# Nanobody edits at a helical surface of a YqcC-like protein

The nanobody covers a mostly helical surface of a YqcC-like domain-containing protein from Gammaproteobacteria. Acidic side chains flank a nonpolar patch of leucine, proline and tryptophan, and all three complementarity-determining regions (CDRs) of the binder reach the site. All structures and binding outcomes described here are computed rather than measured.

Target sequence: MALLLLAAELRAAGCGNLFAARAGQPEVLDRMQAIYSEVADQLLQLEGELRRLELWQGEAPPAEALASTEPFCVDTLTLPQWLQFIFLPRMQMMIEQEVPLPRECGIAPIAEEFFKGRGGAAELVAILEAIDQRLQRG

Starting nanobody sequence: QVQLVESGGGLVQPGGRLRLSCAASGFTFYTYLMQWYRQSPGTERELVAAISAFGRKTDYGDSVKGRFTISRDNAKTTVYLEMNSLKPEDTATYYCSAKNFFAFYWGRGTQVTVSS

Computed backbone of the complex, before any changes:
């Protein structure tokens, strides 16, 4: 599994362990829960839009393609494949485990370039921009 | 183990009201979209209401819009369905469900009967 991209996306993790240790304090827990709840909703929106655009595929890419160490698996996957088979599962797992989420993803610019000239992807790009912004805010 | 336990069902007269509750445990409740479904004998299960994990977005089936309200209390890990202006056609078993990218959980249901 290409965990190096996910590890880079977890750059904010240093504060996450201290925050988790303080999770018994109501105000701190409520703030951490808000980001997890909001991002969880955004991940469902993202899946829905990928399906609506017929970018959701039934067969997973080969294990070798998923194991790429390049950012966004740019050498082996299309952006929709990276979203479906890397980003969504990993983000949902991090939310389930209540570990720190990445702060600096930058997915929307990649999506703008990938869909340049293709039409119909404006809502998908908007969802990704909203995810980027929510993760940056922390 | 995941548990979704509905309560608050019962017999009520037409025009009446009921409030259903669904107590959840065994999962990170506040990261799940929560829903109410219902099913009458001989029919397919239908979506009644949904509320996003954060609680900002709600959605309702056409036949219950304006009469039913879904809400959630993440601190109590409970989702509610406030049902007003009940009609005989609202008679069904009401099911709580929880959904995220990986999982789709169901409660055992609670009976609501609207009858004179």
């Amino acid at each position: 599994m290409a965990l190096l991209l996910l590890a880079a996306e977890l750059r904010a993790a240093g504060c996450g362990n201290l925050f988790a240790a303080r999770a018994g304090q109501p105000e701190v827990l409520d703030r951490m829960q808000a980001i997890y709840s909001e991002v969880a909703d955004q991940l469902l929106q993202l899946e829905g839009e990928l399906r609506r655009l017929e970018l959701w595929q039934g067969e997973a890419p080969p294990a070798e393609a998923l194991a790429s160490t390049e950012p966004f698996c740019v050498d082996t996957l299309t952006l929709p494949q990276w979203l479906q088979f890397i980003f969504l599962p990993r983000m949902q797992m991090m939310i389930e485990q209540e570990v720190p989420l990445p702060r600096e993803c930058g997915i929307a610019p990649i999506a703008e370039e990938f869909f340049k000239g293709r039409g119909g992807a404006a809502e998908l790009v908007a969802i990704l921009e909203a995810i980027d912004q929510r993760l940056q805010r922390g | 183990q995941v548990q979704l336990v509905e309560s608050g069902g019962g017999l009520v007269q037409p025009g009446g009201r009921l409030r259903l509750s669904c107590a959840a445990s065994g999962f990170t409740f506040y990261t799940y979209l929560m829903q109410w479904y219902r099913q009458s004998p001989g029919t397919e299960r239908e979506l009644v209401a949904a509320i996003s994990a954060f609680g900002r977005k709600t959605d309702y089936g056409d036949s219950v819009k304006g009469r039913f309200t879904i809400s959630r209390d993440n601190a109590k890990t409970t989702v509610y369905l406030e049902m007003n202006s009940l009609k005989p056609e609202d008679t069904a078993t009401y099911y709580c469900s929880a959904k995220n990218f990986f999982a789709f959980y169901w409660g055992r249901g609670t009976q609501v009967t609207v009858s004179s």

Numbering is sequential along each chain and follows no antibody scheme. Each candidate is made from and compared with the reference, the best design so far, initially the starting nanobody.

## 1. Alanine 53 to valine

Changing alanine 53 to valine in CDR2 is predicted to destabilize the complex greatly. In the reference, Ala53 rests against target Ser37 while its backbone hydrogen-bonds to target Asp41. The candidate cannot be placed reliably, which suggests that a branched side chain lacks room so close to the helix.

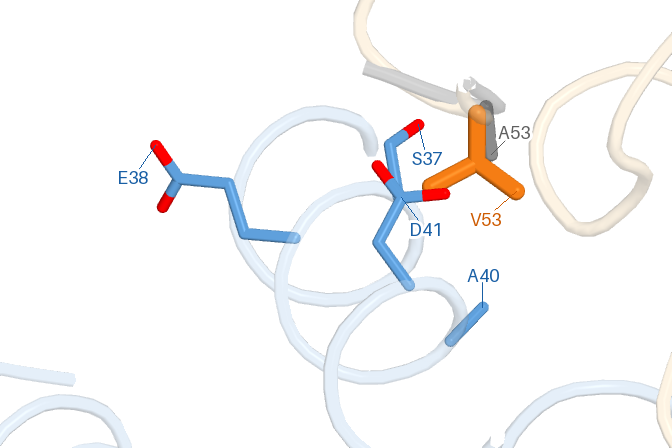
Alanine 53 to valine, overlaid on the reference pose, with the old side chain gray, the new one orange and target Ser37, Glu38, Ala40 and Asp41 blue. Only one of the repeated predictions is pictured each time, with dashes for its possible hydrogen bonds; the text follows the consensus of the predictions, so the two can differ.

## 2. Tyrosine 30 to serine, threonine 31 to serine, lysine 99 to glycine

Computed binding goes down sharply with these CDR1 and CDR3 edits. In the reference, Tyr30 touches target Gln33 and Tyr36 and hydrogen-bonds to Ser37 and Glu98, while binder Thr31 meets target Tyr36 and Ile95. The candidate sits differently: Ser30 has no stable partner, Ser31 meets target Pro100, and position 99 grazes target Val99 instead of Leu44. Lost bulk may unseat the loops, but no single edit is isolated.

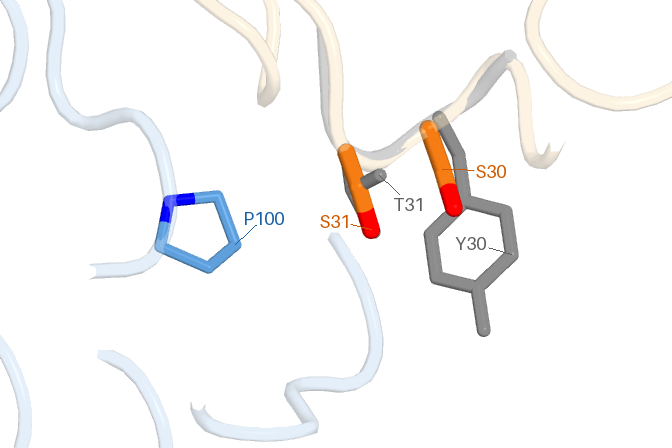
Threonine 31 to serine and tyrosine 30 to serine near target Pro100, with the reference binder overlaid on the new pose.

## 3. Alanine 53 to serine

The calculation disfavors alanine 53 to serine. Ser53 preserves alanine's contacts and adds a hydrogen bond to target Asp41, so contacts alone do not explain the loss. Crowding a hydroxyl into this spot and stripping its water may cost more than the bond returns.

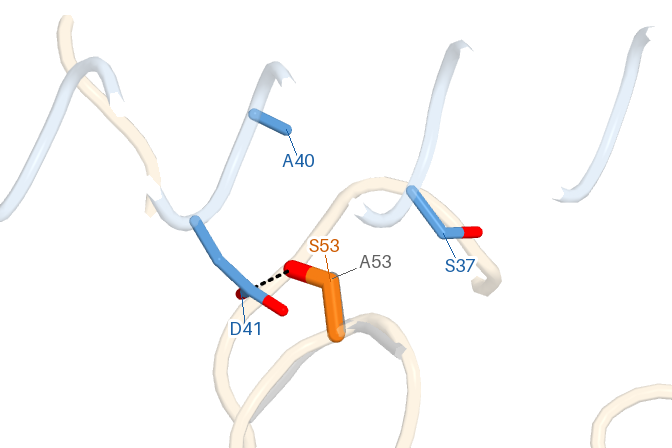
Alanine 53 to serine beside target Ser37, Ala40 and Asp41.

## 4. Phenylalanine 54 to isoleucine

Changing phenylalanine 54 to isoleucine in CDR2 is predicted to stabilize the complex, and this candidate becomes the reference. Both residues lie against target Ala34, Ser37 and Glu38, with a backbone hydrogen bond to Asp41. These unchanged contacts leave the gain unexplained, although a compact aliphatic group may fit the helix better than a ring.

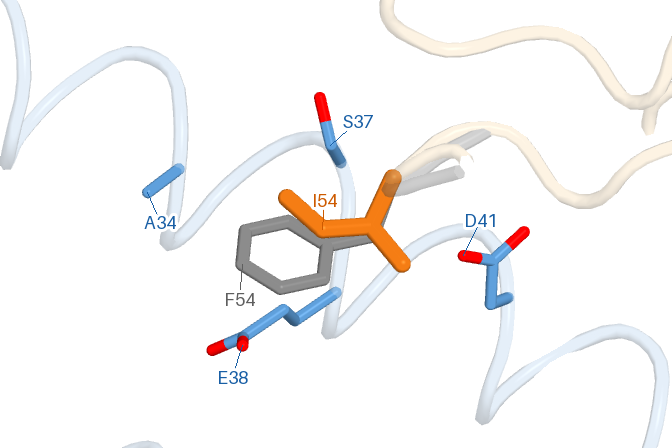
Phenylalanine 54 to isoleucine beside target Ala34, Ser37, Glu38 and Asp41.

## 5. Phenylalanine 101 to arginine

With phenylalanine 101 to arginine in CDR3, computed binding goes down. Phe101 nestles among target Glu47, Trp56, Leu88, Pro89 and Gln92. Arginine forms a salt bridge with Glu47, touches Leu43 and Leu88 and hydrogen-bonds to the Leu88 backbone, but leaves the other target partners. Binder Tyr32 and Phe102 also lose packing against target Glu96 and Met93, respectively. The new polar bonds apparently cannot replace a ring on this largely nonpolar patch.

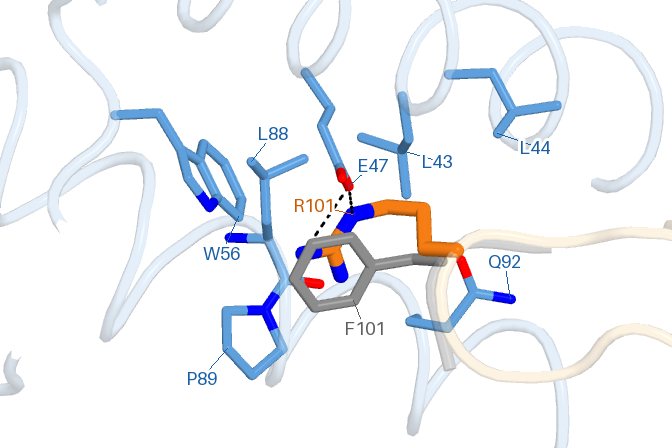
Phenylalanine 101 to arginine among target Leu43, Glu47, Trp56, Leu88, Pro89 and Gln92.

## 6. Tyrosine 30 to serine, threonine 31 to aspartate, isoleucine 54 to arginine

This combination is strongly disfavored by the calculation. The binder shifts, leaving Ser30 without a lasting contact, Asp31 against target Pro100, and Arg54 against target Met32, without the backbone bond to Asp41. Aspartate may be repelled by target Glu96 and Glu98, though any of the edits could contribute.

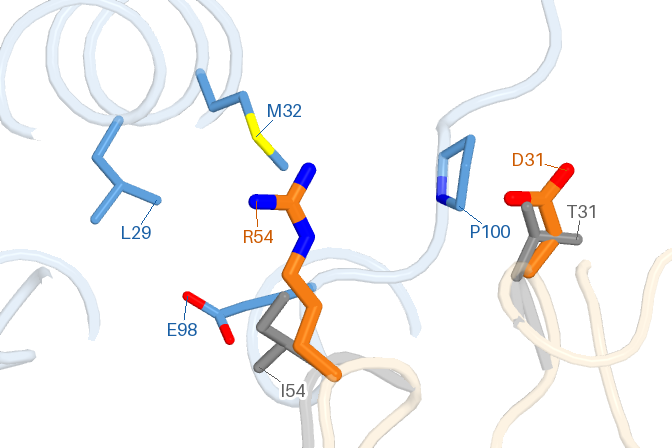
Isoleucine 54 to arginine and threonine 31 to aspartate near target Leu29, Met32, Glu98 and Pro100, with the reference binder overlaid on the new pose.

## 7. Isoleucine 54 to lysine

Isoleucine 54 to lysine sends computed binding steeply down. Lys54 retains the contact with target Ser37 and the backbone bond to Asp41, but loses Ala34 and Glu38. No salt bridge forms despite the nearby acids, so this position appears to reward nonpolar fit over positive charge.

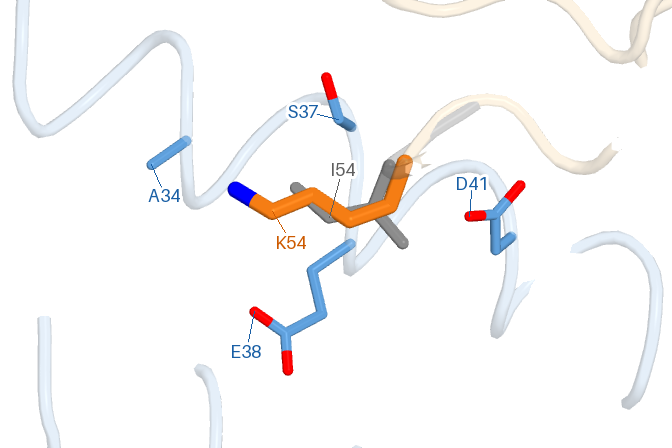
Isoleucine 54 to lysine beside target Ala34, Ser37, Glu38 and Asp41.

## 8. Tyrosine 30 to serine, leucine 33 to methionine, phenylalanine 101 to tyrosine

Together these edits are predicted to destabilize the complex severely. Ser30 hydrogen-bonds to target Gln33 and Ser37 but gives up Tyr36 and Glu98. Met33 in CDR1 touches target Leu44, as leucine does. Binder Tyr101 keeps the ring's contacts and adds a hydrogen bond to the target Gln84 backbone, while binder Tyr32 loses packing against target Glu96. The contacts do not single out a cause.

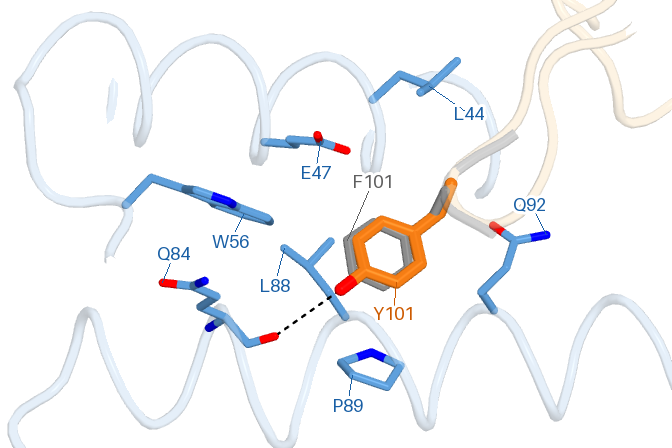
Phenylalanine 101 to tyrosine among target Glu47, Trp56, Gln84, Leu88, Pro89 and Gln92.

## 9. Tyrosine 30 to serine, phenylalanine 101 to tyrosine, phenylalanine 102 to alanine

Computed binding is essentially unchanged, and the reference stays. Ser30 keeps only its backbone bond to target Ser37, and Tyr101 holds the ring's usual partners. Where Phe102 covers target Pro89, Gln92 and Met93, alanine merely grazes Gln92. Binder Tyr32 and Asn100 lose contact with target Glu96 and Gln92, respectively, while binder Lys99 settles against target Leu44.

Ser30 and Tyr101 are thus tolerated here. That casts suspicion on Met33 in candidate 8, although the candidates also differ at position 102.

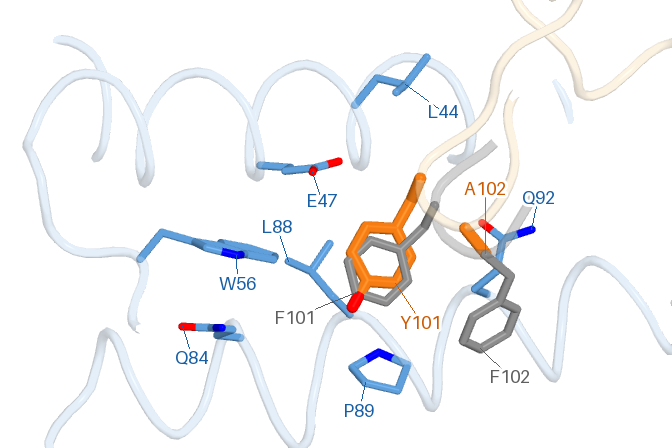
Phenylalanine 101 to tyrosine and phenylalanine 102 to alanine near target Trp56, Leu88, Pro89 and Gln92.

## 10. Leucine 33 to phenylalanine, serine 52 to alanine, arginine 56 to tyrosine

The calculation heavily disfavors these CDR1 and CDR2 edits. Phe33 still meets target Leu44, and position 52 still only brushes target Asp41. Tyr56 finds no partner to replace arginine's salt bridge with target Glu38, and binder Ile54 loses target Ala34. The missing charge pair is a plausible cause, as is extra bulk at position 33.

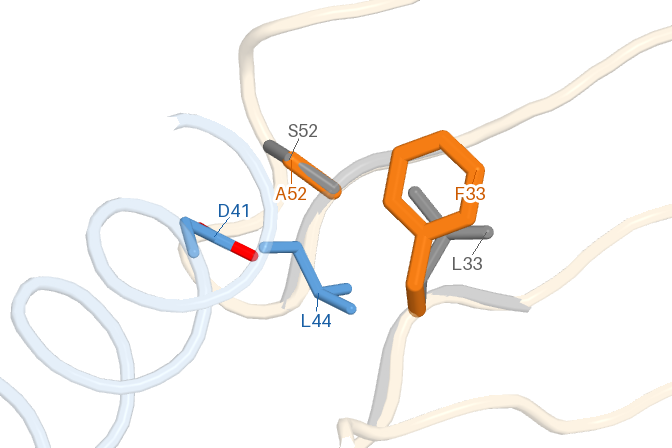
Leucine 33 to phenylalanine and serine 52 to alanine near target Asp41 and Leu44.

## 11. Tyrosine 30 to asparagine, threonine 31 to phenylalanine, lysine 57 to serine

These edits leave computed binding about level and are not carried forward. Asn30 retains just the backbone bond to target Ser37, while Phe31 extends threonine's contacts with target Tyr36 and Ile95 to Gln33 and Glu98. The new ring may make up for the one removed next door. In CDR2, Ser57 drops a marginal contact with target Gln45. Binder Lys99 gains packing against target Leu44, and binder Tyr32 loses it against target Glu96.

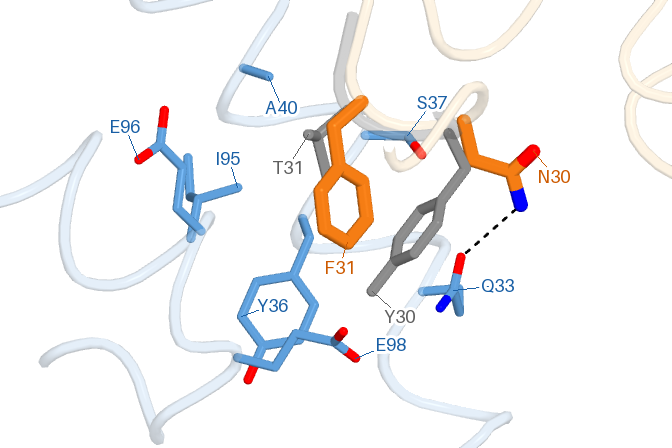
Threonine 31 to phenylalanine and tyrosine 30 to asparagine near target Gln33, Tyr36, Ser37, Ile95 and Glu98.

## 12. Alanine 53 to asparagine

Alanine 53 to asparagine brings a large drop in computed binding. Alanine's close approach to target Ser37 and Asp41 gives way to an uncertain placement of the binder. Since polar and nonpolar replacements alike are disfavored, size is the likely constraint.

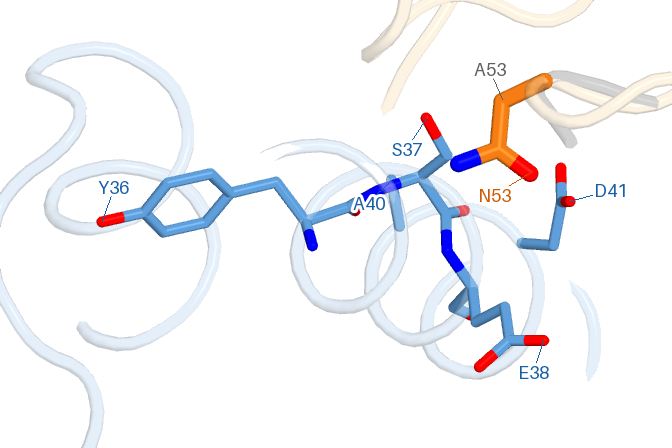
Alanine 53 to asparagine, overlaid on the reference pose, near target Tyr36, Ser37, Ala40 and Asp41.

## 13. Threonine 31 to arginine, tyrosine 32 to histidine, lysine 57 to serine

This combination is favored by the calculation and becomes the reference. Arg31 keeps threonine's contact with target Ile95, forms salt bridges with Glu96 and Glu98, and hydrogen-bonds to the Glu96 backbone. Binder His32 gives up tyrosine's hold on target Glu96, and neither it nor Ser57 has a persistent partner. Binder Lys99 and Phe102 gain packing against target Leu44 and Glu96, respectively, while positions 30 and 31 leave target Tyr36.

Pairing arginine with this acidic edge is the likeliest source of the gain, but that edit is not tested alone.

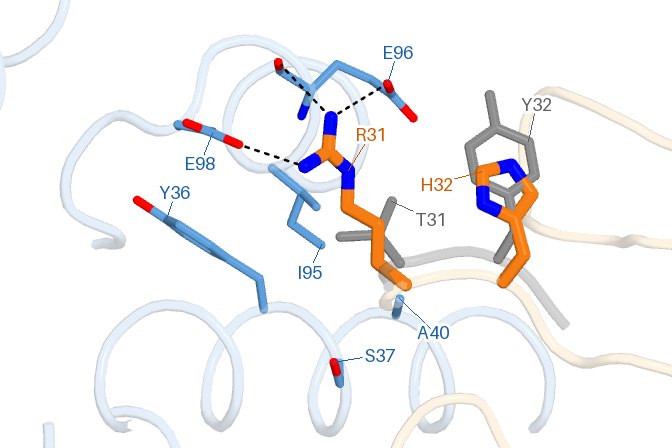
Threonine 31 to arginine and tyrosine 32 to histidine near target Tyr36, Ile95, Glu96 and Glu98.

## 14. Leucine 33 to arginine, alanine 53 to tryptophan, phenylalanine 102 to lysine

Computed binding falls far below the reference, and no dependable arrangement emerges. Charges replace Leu33, which contacts target Leu44, and Phe102, which covers target Pro89, Gln92, Met93 and Glu96. Tryptophan at the apparently cramped position 53 could account for the loss by itself, so the cost of those charges is unclear.

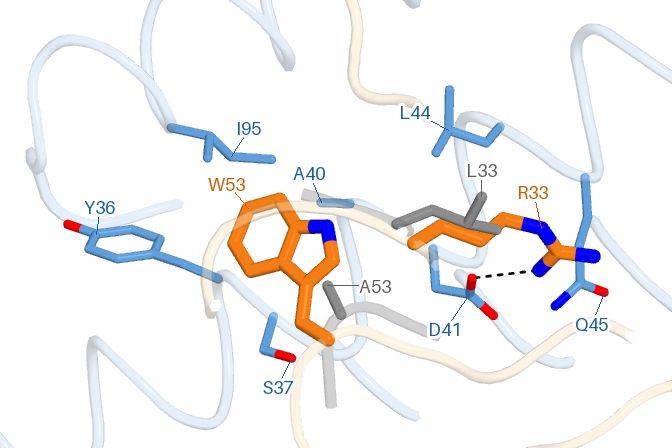
Alanine 53 to tryptophan and leucine 33 to arginine near target Ser37, Ala40, Asp41 and Leu44.

## 15. Leucine 33 to glycine, asparagine 100 to aspartate, phenylalanine 101 to arginine

These edits are predicted to destabilize the complex greatly, and the binder's position is unresolved. Glycine removes the side chain that meets target Leu44. In the reference, Asn100 in CDR3 touches target Gln92 and hydrogen-bonds to Glu96, which would probably repel aspartate. Both effects may add to that of Arg101, already disfavored alone.

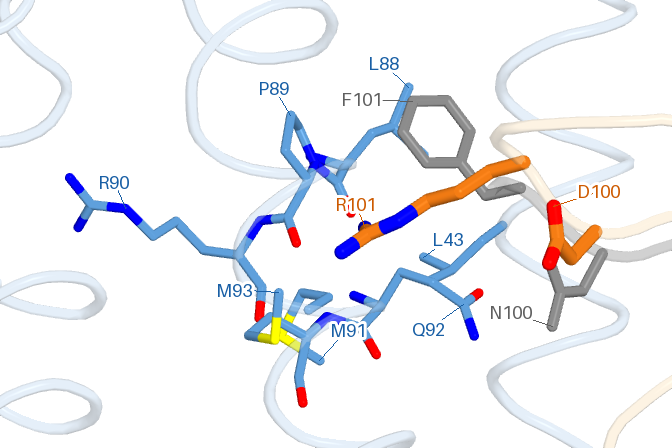
Phenylalanine 101 to arginine and asparagine 100 to aspartate, overlaid on the reference pose, near target Leu88, Pro89, Gln92 and Met93.

## 16. Serine 52 to arginine, alanine 53 to tyrosine, arginine 56 to tyrosine

The calculation strongly disfavors this set of CDR2 edits and yields no trustworthy binding geometry. Large side chains replace small ones beside target Asp41, and the arginine that pairs with target Glu38 is gone. Crowding and the lost salt bridge probably both contribute.

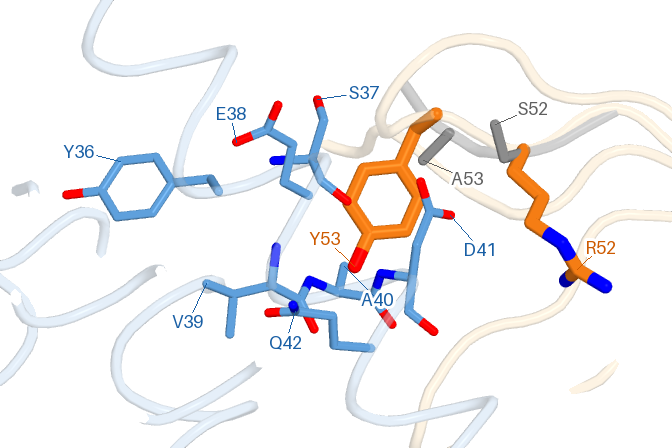
Alanine 53 to tyrosine and serine 52 to arginine, overlaid on the reference pose, near target Ser37, Glu38, Ala40 and Asp41.

## The best design and what the target favors

Candidate 13 is the best design overall, with a confidently modelled interface and computed binding far above the start. It carries threonine 31 to arginine, tyrosine 32 to histidine, phenylalanine 54 to isoleucine and lysine 57 to serine.

Final nanobody sequence: QVQLVESGGGLVQPGGRLRLSCAASGFTFYRHLMQWYRQSPGTERELVAAISAIGRSTDYGDSVKGRFTISRDNAKTTVYLEMNSLKPEDTATYYCSAKNFFAFYWGRGTQVTVSS

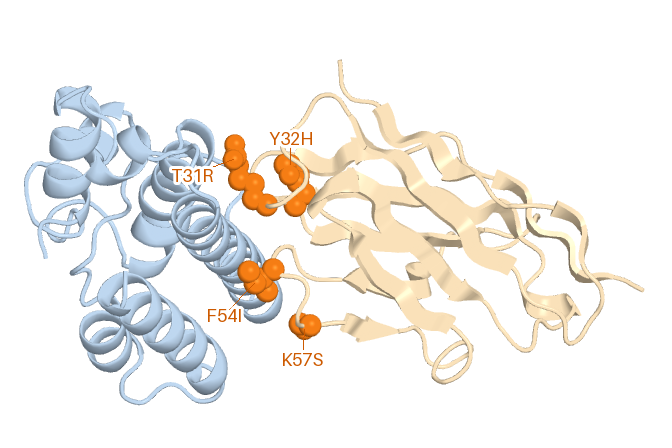
The whole final complex, with the target pale blue, the binder pale orange and side chains that differ from the start as orange spheres.

Along the target helix bearing Ser37, Glu38 and Asp41, the predictions favor a close-fitting CDR2: small Ala53, aliphatic Ile54 and probably Arg56 for its salt bridge. In CDR3 they favor an aromatic ring at position 101 against target Trp56, Leu88 and Pro89, and the best design keeps neutral Asn100 beside target Glu96. Combined edits suggest that CDR1 is best served by Leu33 against target Leu44 and a positive residue at position 31 facing target Glu96 and Glu98. Binder positions 30, 32, 57 and 102 tolerate change in some combinations.

The predictions argue against enlarging Ala53, placing positive charge at position 54 or 101, and removing the Tyr30 ring while putting serine or aspartate at position 31. On this surface, an added hydrogen bond or salt bridge is not expected to make up for a poorer fit.